Biochemist: The target is the purine-binding chemotaxis protein CheW from Cyanobacteriota.

Target sequence: MISASNLNLSPDRESLAASSSSPDLQKFLRFQLGGKDTTLIAVEPIVEIIPLNIREILPVPQMPSYVLGIYNWRGDMLWLSDLGHLVGFPPLFQSRASASRAMAIVVGSEEKSMGLVVSEVTDIEAYSRAQMRPSDPQLFSDRLLPFLQGYFITDSNEILVALEVRSLFQVPTWRSLV

Starting binder: SSEKERELRALRPRYRIYKERAFKLMRLNERLFKQGKITKKQFDSRMNMLQGIAAEYEELIAQ

The two are predicted to dock like this:
Amino acid sequence: MISASNLNLSPDRESLAASSSSPDLQKFLRFQLGGKDTTLIAVEPIVEIIPLNIREILPVPQMPSYVLGIYNWRGDMLWLSDLGHLVGFPPLFQSRASASRAMAIVVGSEEKSMGLVVSEVTDIEAYSRAQMRPSDPQLFSDRLLPFLQGYFITDSNEILVALEVRSLFQVPTWRSLV
Amino acid sequence: SSEKERELRALRPRYRIYKERAFKLMRLNERLFKQGKITKKQFDSRMNMLQGIAAEYEELIAQ
């Protein structure tokens, strides 16, 4: 009798491939902000992705426009950021279509959490870190650069912009609130 | 101006809704503390923040 454990998967090859894959391949969540380029965030800091009920957001007066407000997440209070607006796109909720599809990407860093609000989340994909291009101030706006991990160009000439979650927590407003 | 006054009248019902959301979150904060899910320090900090938000909306309503 052949069990599932007897499948042709060498433990050494799988271990080496996984170990070799892990340093070179990084898993990213793909989603859209306000432009044509796909945005990426590494999966590792993502805690949860939830559909957003915009009628449950408590807006907070006298905050930067990218601060959407406070939201009840799993019986806890979570600050929400309009990620696209933070990096220079128009406010997400100027579009009813984008607002009706809004998702919160809950990210964590050093025991802090924040919801990154986006209009659409598509898939999880792995990309080679060796193929990541370094950030370039001549290619990207000053509002995007502080958060840019790097970028990719696909075989179909699609640009994928990878953001670094730790940098998002360093925004002065978020440092004082979260 | 009369245009600002018209805008304030249109927004006032929305500010009342936001103030009520702040009170809803204050009740959640009380529940979390009574359930032992947050510390006294966390409870006090969050309550102070939410009370401030409610006061801001009350001020906006009163304009």
């Amino acid at each position: 009798m052949i069990s599932a454990s007897n499948l042709n998967l060498s433990p050494d090859r799988e271990s080496l491939a996984a170990s070799s894959s892990s340093p070179d391949l990084q898993k990213f969540l793909r989603f859209q902000l306000g432009g044509k380029d796909t945005t990426l965030i590494a999966v590792e800091p993502i805690v949860e992705i939830i559909p957003l009920n915009i009628r449950e957001i408590l807006p907070v007066p006298q905050m930067p426009s990218y601060v959407l407000g406070i939201y009840n997440w799993r019986g806890d209070m979570l600050w929400l950021s309009d990620l696209g607006h933070l990096v220079g796109f128009p406010p997400l909720f100027q579009s009813r279509a984008s607002a009706s599809r809004a998702m919160a990407i809950v990210v964590g860093s050093e025991e802090k959490s924040m919801g990154l609000v986006v209009s659409e989340v598509t898939d999880i994909e792995a990309y080679s870190r060796a193929q990541m291009r370094p950030s370039d101030p001549q290619l990207f706006s000053d509002r995007l650069l502080p958060f840019l991990q790097g970028y990719f160009i696909t075989d179909s000439n699609e640009i994928l912009v990878a953001l670094e979650v730790r940098s998002l927590f360093q925004v002065p407003t978020w440092r004082s609130l979260v | 101006s009369s245009e600002k006054e018209r805008e304030l009248r249109a927004l006032r019902p929305r500010y009342r809704i936001y103030k009520e959301r702040a009170f809803k979150l204050m009740r959640l904060n009380e529940r979390l503390f009574k359930q032992g899910k947050i510390t006294k320090k966390q409870f006090d900090s969050r309550m102070n923040m939410l009370q401030g938000i409610a006061a801001e909306y009350e001020e906006l309503i009163a304009q």

All structures and binding outcomes here are computed predictions, not measurements.

The first variant is R6E/F23L. What do these binder residues touch, and what happens?

Structural biologist: Neither has a steady contact with CheW. Predicted binding is essentially unchanged, and the replacements also stay out of the interface. The starting design remains the current lead.

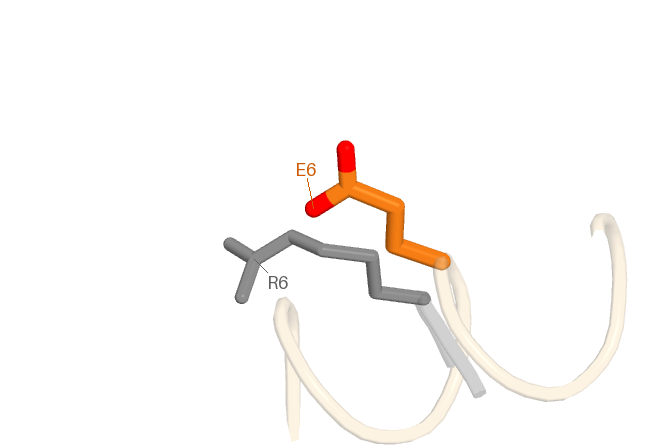
R6E, with no target residue near enough to draw; close-ups show old side chains in gray, new ones in orange and target residues in blue. The close-ups each come from a single predicted structure, whose polar contacts are dashed; a bond that most other predictions lack is treated as absent in the text.

Biochemist: What about A22F/M49V?

Structural biologist: A22, in the binder's first helix, rests on target L58; M49, in the second, meets target I70 and W79. The pair is predicted to diminish binding greatly. F22 additionally reaches target V60, while V49 trades I70 for L177. The binder shifts and its K24 loses a salt bridge to target E56, perhaps because the ring needs more room.

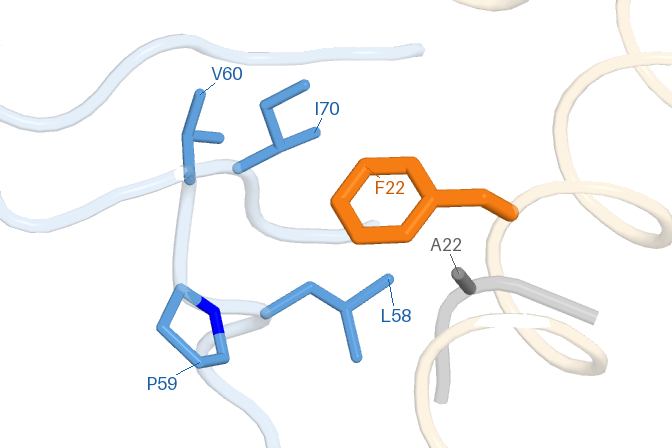
A22F beside target L58, P59, V60 and I70.

Biochemist: And A22Y/I53V?

Structural biologist: Both original residues touch target L58, and I53, in the second helix, also touches V60. This variant is far less likely to bind, by the model. No reliable arrangement emerges, so crowding by tyrosine or poorer filling by valine is only a guess.

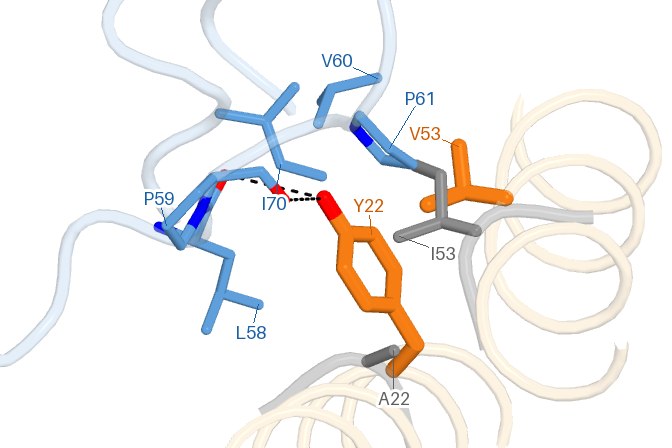
A22Y/I53V with target L58, V60 and I70.

Biochemist: How does Y18M/E56V fare?

Structural biologist: Binder Y18 lies against target P59, while binder E56 touches target P61 and hydrogen-bonds to Q62. The change is computed to be strongly unfavorable. The complex is too uncertain for reading contacts, though losing a ring against proline could matter.

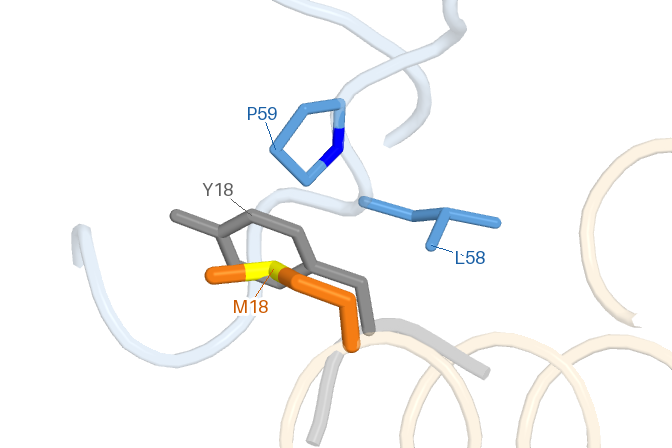
Y18M near target L58 and P59.

Biochemist: What happens with R21V/L25T?

Structural biologist: Binder R21 hydrogen-bonds to the backbone of target R55 and I57 and leans on R55 and L58. Binder L25 contacts target L58 and I70. The variant is predicted to bind worse. V21 keeps only L58, and T25 just grazes L58 and target M77. The shorter side chains probably sacrifice both hydrogen bonding and hydrophobic packing.

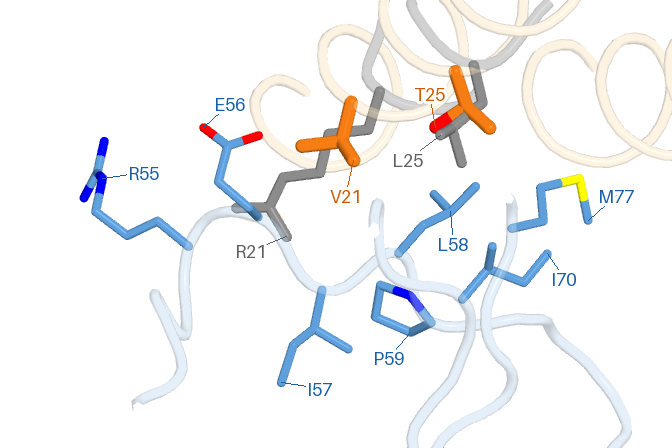
R21V/L25T with target R55, I57, L58, I70 and M77.

Biochemist: What does A22W/I53M do?

Structural biologist: It replaces the alanine on target L58 and the isoleucine on L58 and V60. Predicted binding falls sharply, and the binder cannot be placed with confidence. Each aromatic tried at binder position 22 accompanies a large loss, suggesting limited space, although each comes with a second mutation.

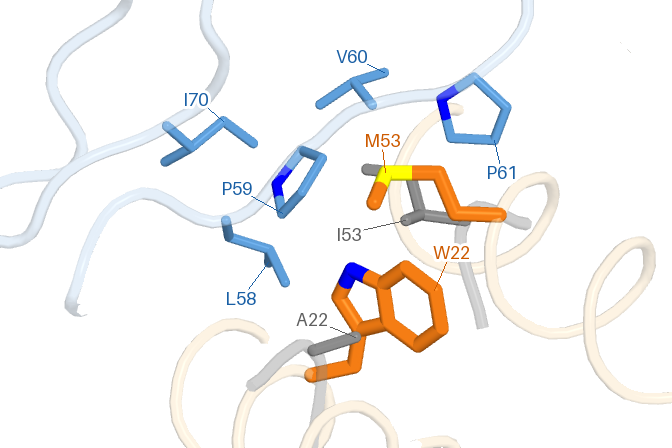
A22W/I53M among target L58, V60 and I70.

Biochemist: And N29W/Y57M?

Structural biologist: Binder N29 touches target M77. Binder Y57 sits against target P59 and P61 and hydrogen-bonds to the P59 backbone. By the model, binding becomes much less likely. There is no dependable structure to interpret, but methionine cannot supply tyrosine's hydrogen bond, and tryptophan may be too bulky.

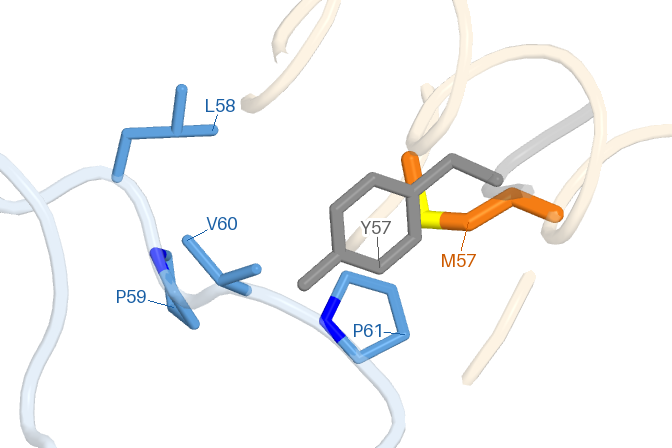
Y57M laid onto the earlier design's pose, with target P59 and P61.

Biochemist: How about L25I/I53Y?

Structural biologist: Binder L25 covers target L58 and I70, and binder I53 covers L58 and V60. These mutations are computed to be unfavorable. I25 now meets target I70 and M77, and Y53 meets V60 and P61. Both let go of L58, which may explain the loss, along with the binder's missing K24 salt bridge.

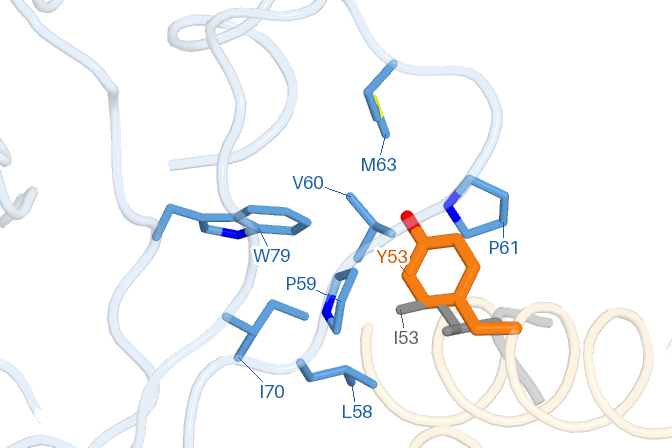
I53Y with target L58, V60, P61 and W79.

Biochemist: What is predicted for Y18V/L25Q?

Structural biologist: In the current lead, Y18 contacts target P59, and L25 contacts target L58 and I70. The variant is predicted to bind much worse. Both replacements keep those partners, but binder N29 and L50 lose target M77, and binder L32 loses G75. A polar amide probably suits this greasy patch poorly, and valine offers less surface than tyrosine.

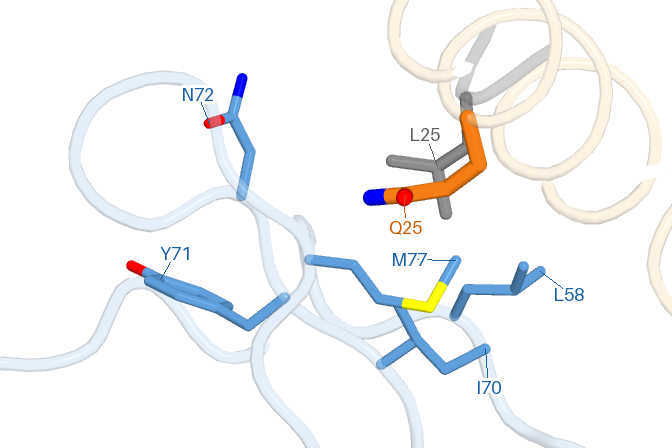
L25Q beside target L58, I70 and M77.

Biochemist: And R21E/E56M?

Structural biologist: Binder R21 bonds to the target backbone at R55 and I57; binder E56 meets target P61 and Q62. The pair is predicted to diminish binding severely. E21 retains only target L58, M56 only P61, and the binder's K24 salt bridge disappears. Glutamate cannot donate arginine's hydrogen bonds and may repel target E56, though neither mutation is tested alone.

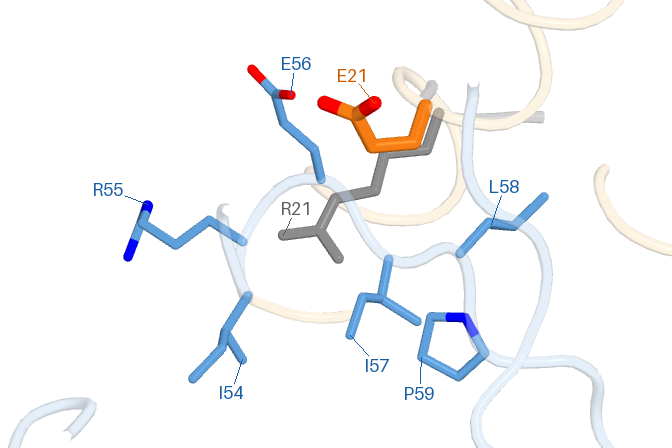
R21E near target R55, E56, I57 and L58.

Biochemist: What comes of R21S/Y57K?

Structural biologist: Both original residues hydrogen-bond to the target backbone, R21 at R55 and I57, and Y57 at P59. Replacing them is computed to be highly unfavorable. The model settles on no trustworthy placement, plausibly because both backbone anchors are removed together.

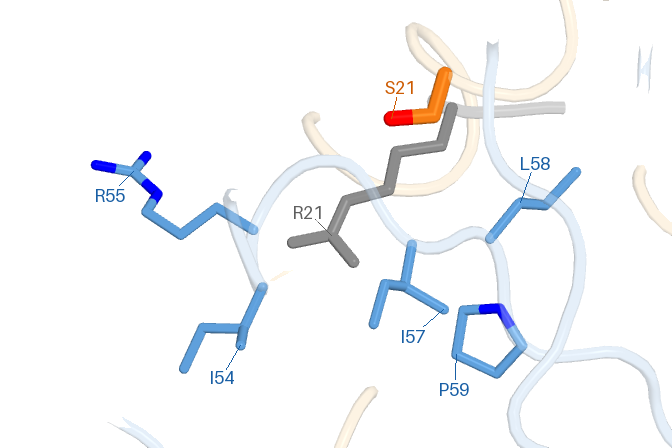
R21S with target R55, I57 and L58.

Biochemist: How does L32Y/R46E fare?

Structural biologist: Binder L32 touches target G75, while binder R46 forms a salt bridge with target D76 and rests on M77. This variant is predicted to bind better and becomes the current lead. Y32 spans target R74 and G75. E46 hydrogen-bonds to the M77 backbone, and binder Q42 gains a hydrogen bond to D76. These gains may outweigh placing E46 near the similarly charged D76.

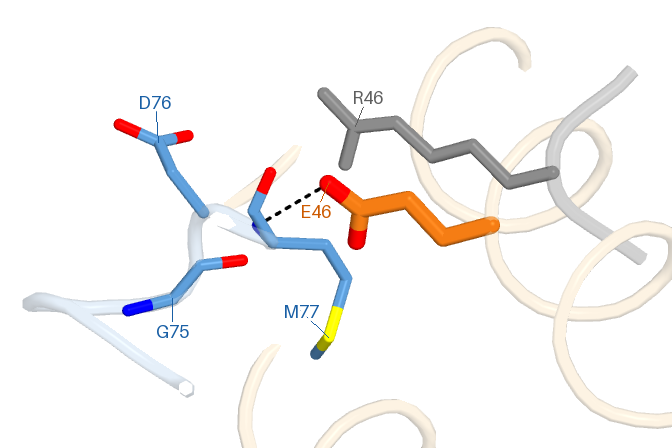
R46E beside target G75, D76 and M77.

Biochemist: What about L28I/I53Q?

Structural biologist: Binder L28 lies on target N72, and binder I53 on target L58 and V60. The variant is far less likely to bind, by the model, and its contacts cannot be assigned reliably. Burying glutamine against hydrophobic residues could be costly, as could a beta-branched isoleucine in the first helix.

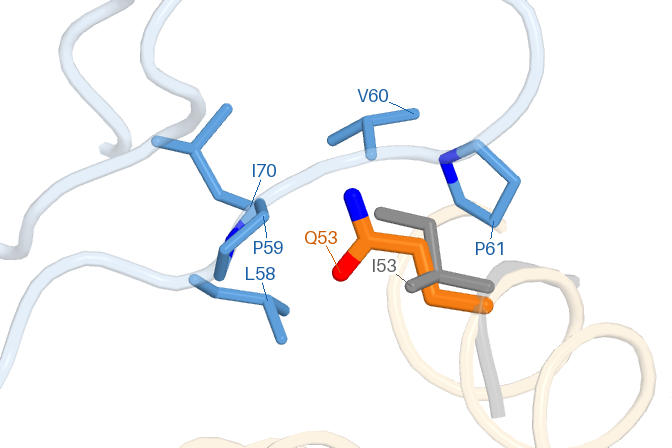
I53Q laid onto the earlier design's pose, with target L58 and V60.

Biochemist: And Y32H/Q42M?

Structural biologist: Binder Y32 covers target R74 and G75, and binder Q42 hydrogen-bonds to target D76. The mutations are predicted to diminish binding. H32 reaches only G75, and M42 merely brushes D76. A smaller ring and a lost hydrogen bond are both plausible causes.

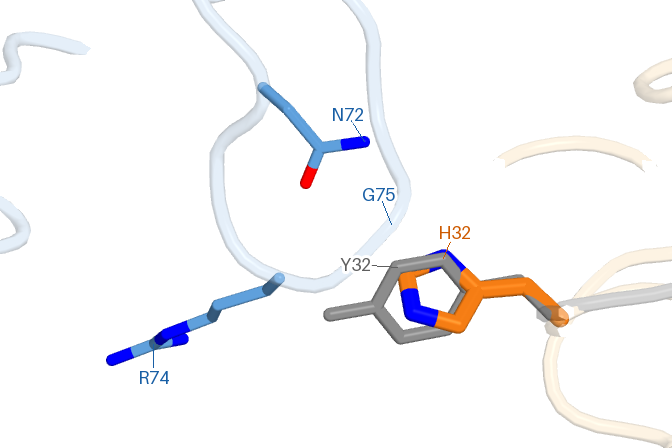
Y32H near target N72, R74 and G75.

Biochemist: What does R14I/E46Q do?

Structural biologist: Binder R14 has no lasting target contact. Binder E46 bonds to the backbone of target M77, close to the acidic D76. The change is computed to be favorable, making this the current lead. I14 has no steady partner either, while Q46 hydrogen-bonds to the backbone of target G75 and M77 and nestles against D76 and M77. The amide probably helps by removing repulsion and adding a donor, though I14 may contribute.

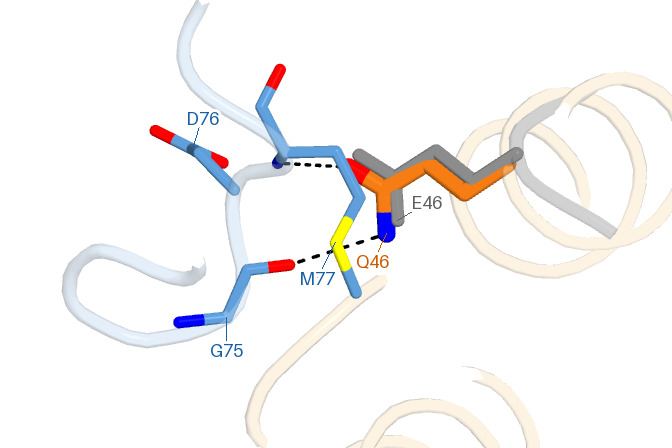
E46Q with target G75, D76 and M77.

Biochemist: How about Y32L/Q42E?

Structural biologist: In the current lead, Y32 still rests on target R74 and G75, and Q42 bonds to target D76. This variant is predicted to bind worse. L32 loses R74, and E42 replaces the hydrogen bond with a negative charge beside D76. Reduced packing and repulsion may both count.

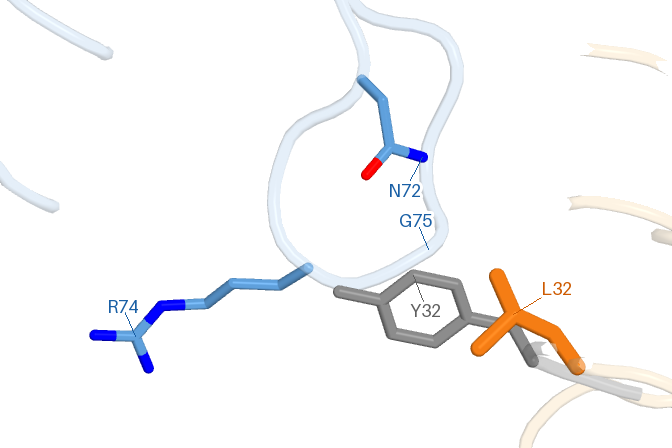
Y32L beside target N72, R74 and G75.

Biochemist: What happens with R6E/E56M?

Structural biologist: Binder R6 has no steady partner, and binder E56 now touches only target P61. The pair is predicted to boost binding and is carried forward as the current lead. E6 stays out of the interface, while M56 lies against target P61 and Q62. Methionine's flexible, nonpolar chain may fit this loop better, though a charge effect from E6 is possible. The earlier loss with E56M may therefore reflect its partner, R21E, or the different background.

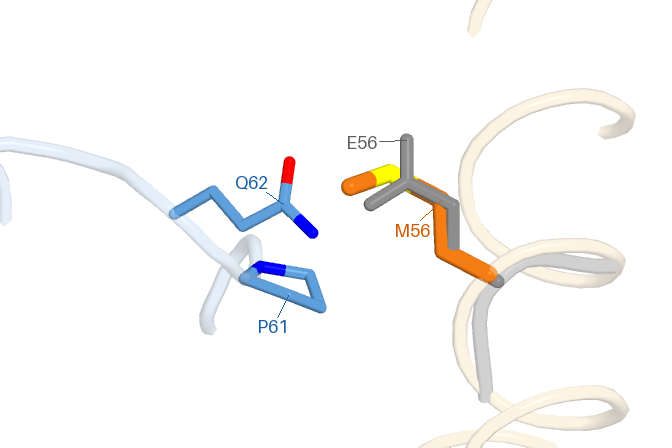
E56M with target P61 and Q62.

Biochemist: And Y32F/I53F?

Structural biologist: Binder Y32 contacts target R74 and G75, and binder I53 contacts target L58 and V60. Binding is less likely, by the model. Both replacements keep those partners, and F53 adds target I70 and W79. However, binder R21 loses its packing against target E56 and L58, as does binder Q46 against D76. The larger residue at 53 may disturb the surrounding fit, or the missing hydroxyl at 32 may matter.

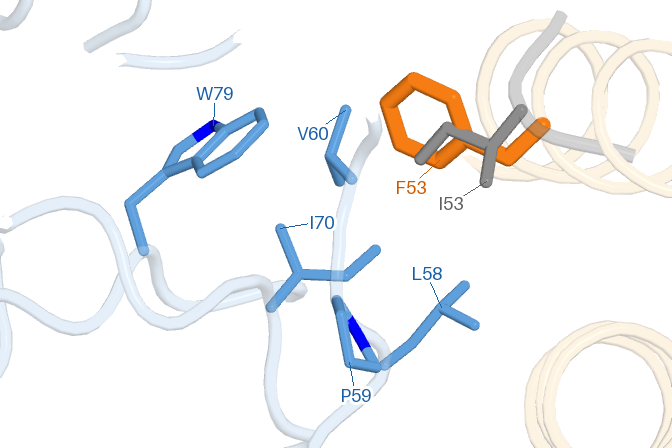
I53F among target L58, V60, I70 and W79.

Biochemist: Which design is best overall?

Structural biologist: The one carrying R6E/R14I/L32Y/R46Q/E56M. It is predicted to bind far better than the start, with a confidently modelled interface.

Final binder: SSEKEEELRALRPIYRIYKERAFKLMRLNERYFKQGKITKKQFDSQMNMLQGIAAMYEELIAQ

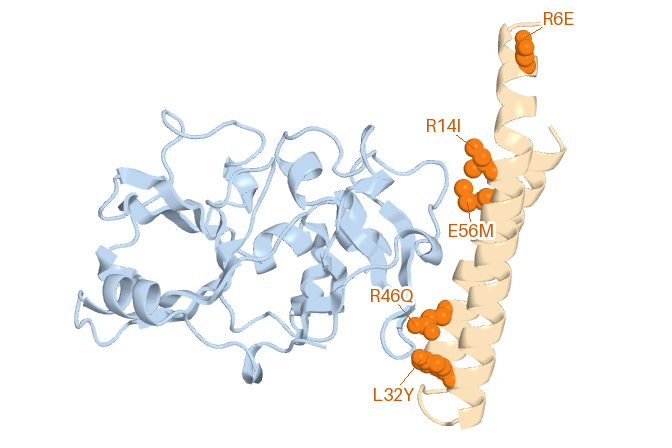
The final complex, with the target pale blue, the binder pale orange and side chains that differ from the start as orange spheres.

Biochemist: So what does CheW want from a binder?

Structural biologist: The predictions favor a closely fitted hydrophobic center: a small A22 and nonpolar L25, M49, L50 and I53 on the binder, facing target L58, V60, I70, M77 and W79. At the target's P59 to Q62 loop, they favor tyrosines at binder positions 18 and 57 and methionine at 56, with another tyrosine at 32 against target R74 and G75.

Polar contacts surround that center. Binder R21, Q46 and Y57 hydrogen-bond to the target backbone, K24 pairs with target E56, and neutral glutamines at 42 and 46 suit the area around target D76.

Since mutations come in pairs, individual preferences remain inferences. Still, the predictions argue against aromatics at binder positions 22 and 53, polar residues at 25 and 53, acids beside target D76, and giving up the backbone bonds made by binder R21 and Y57.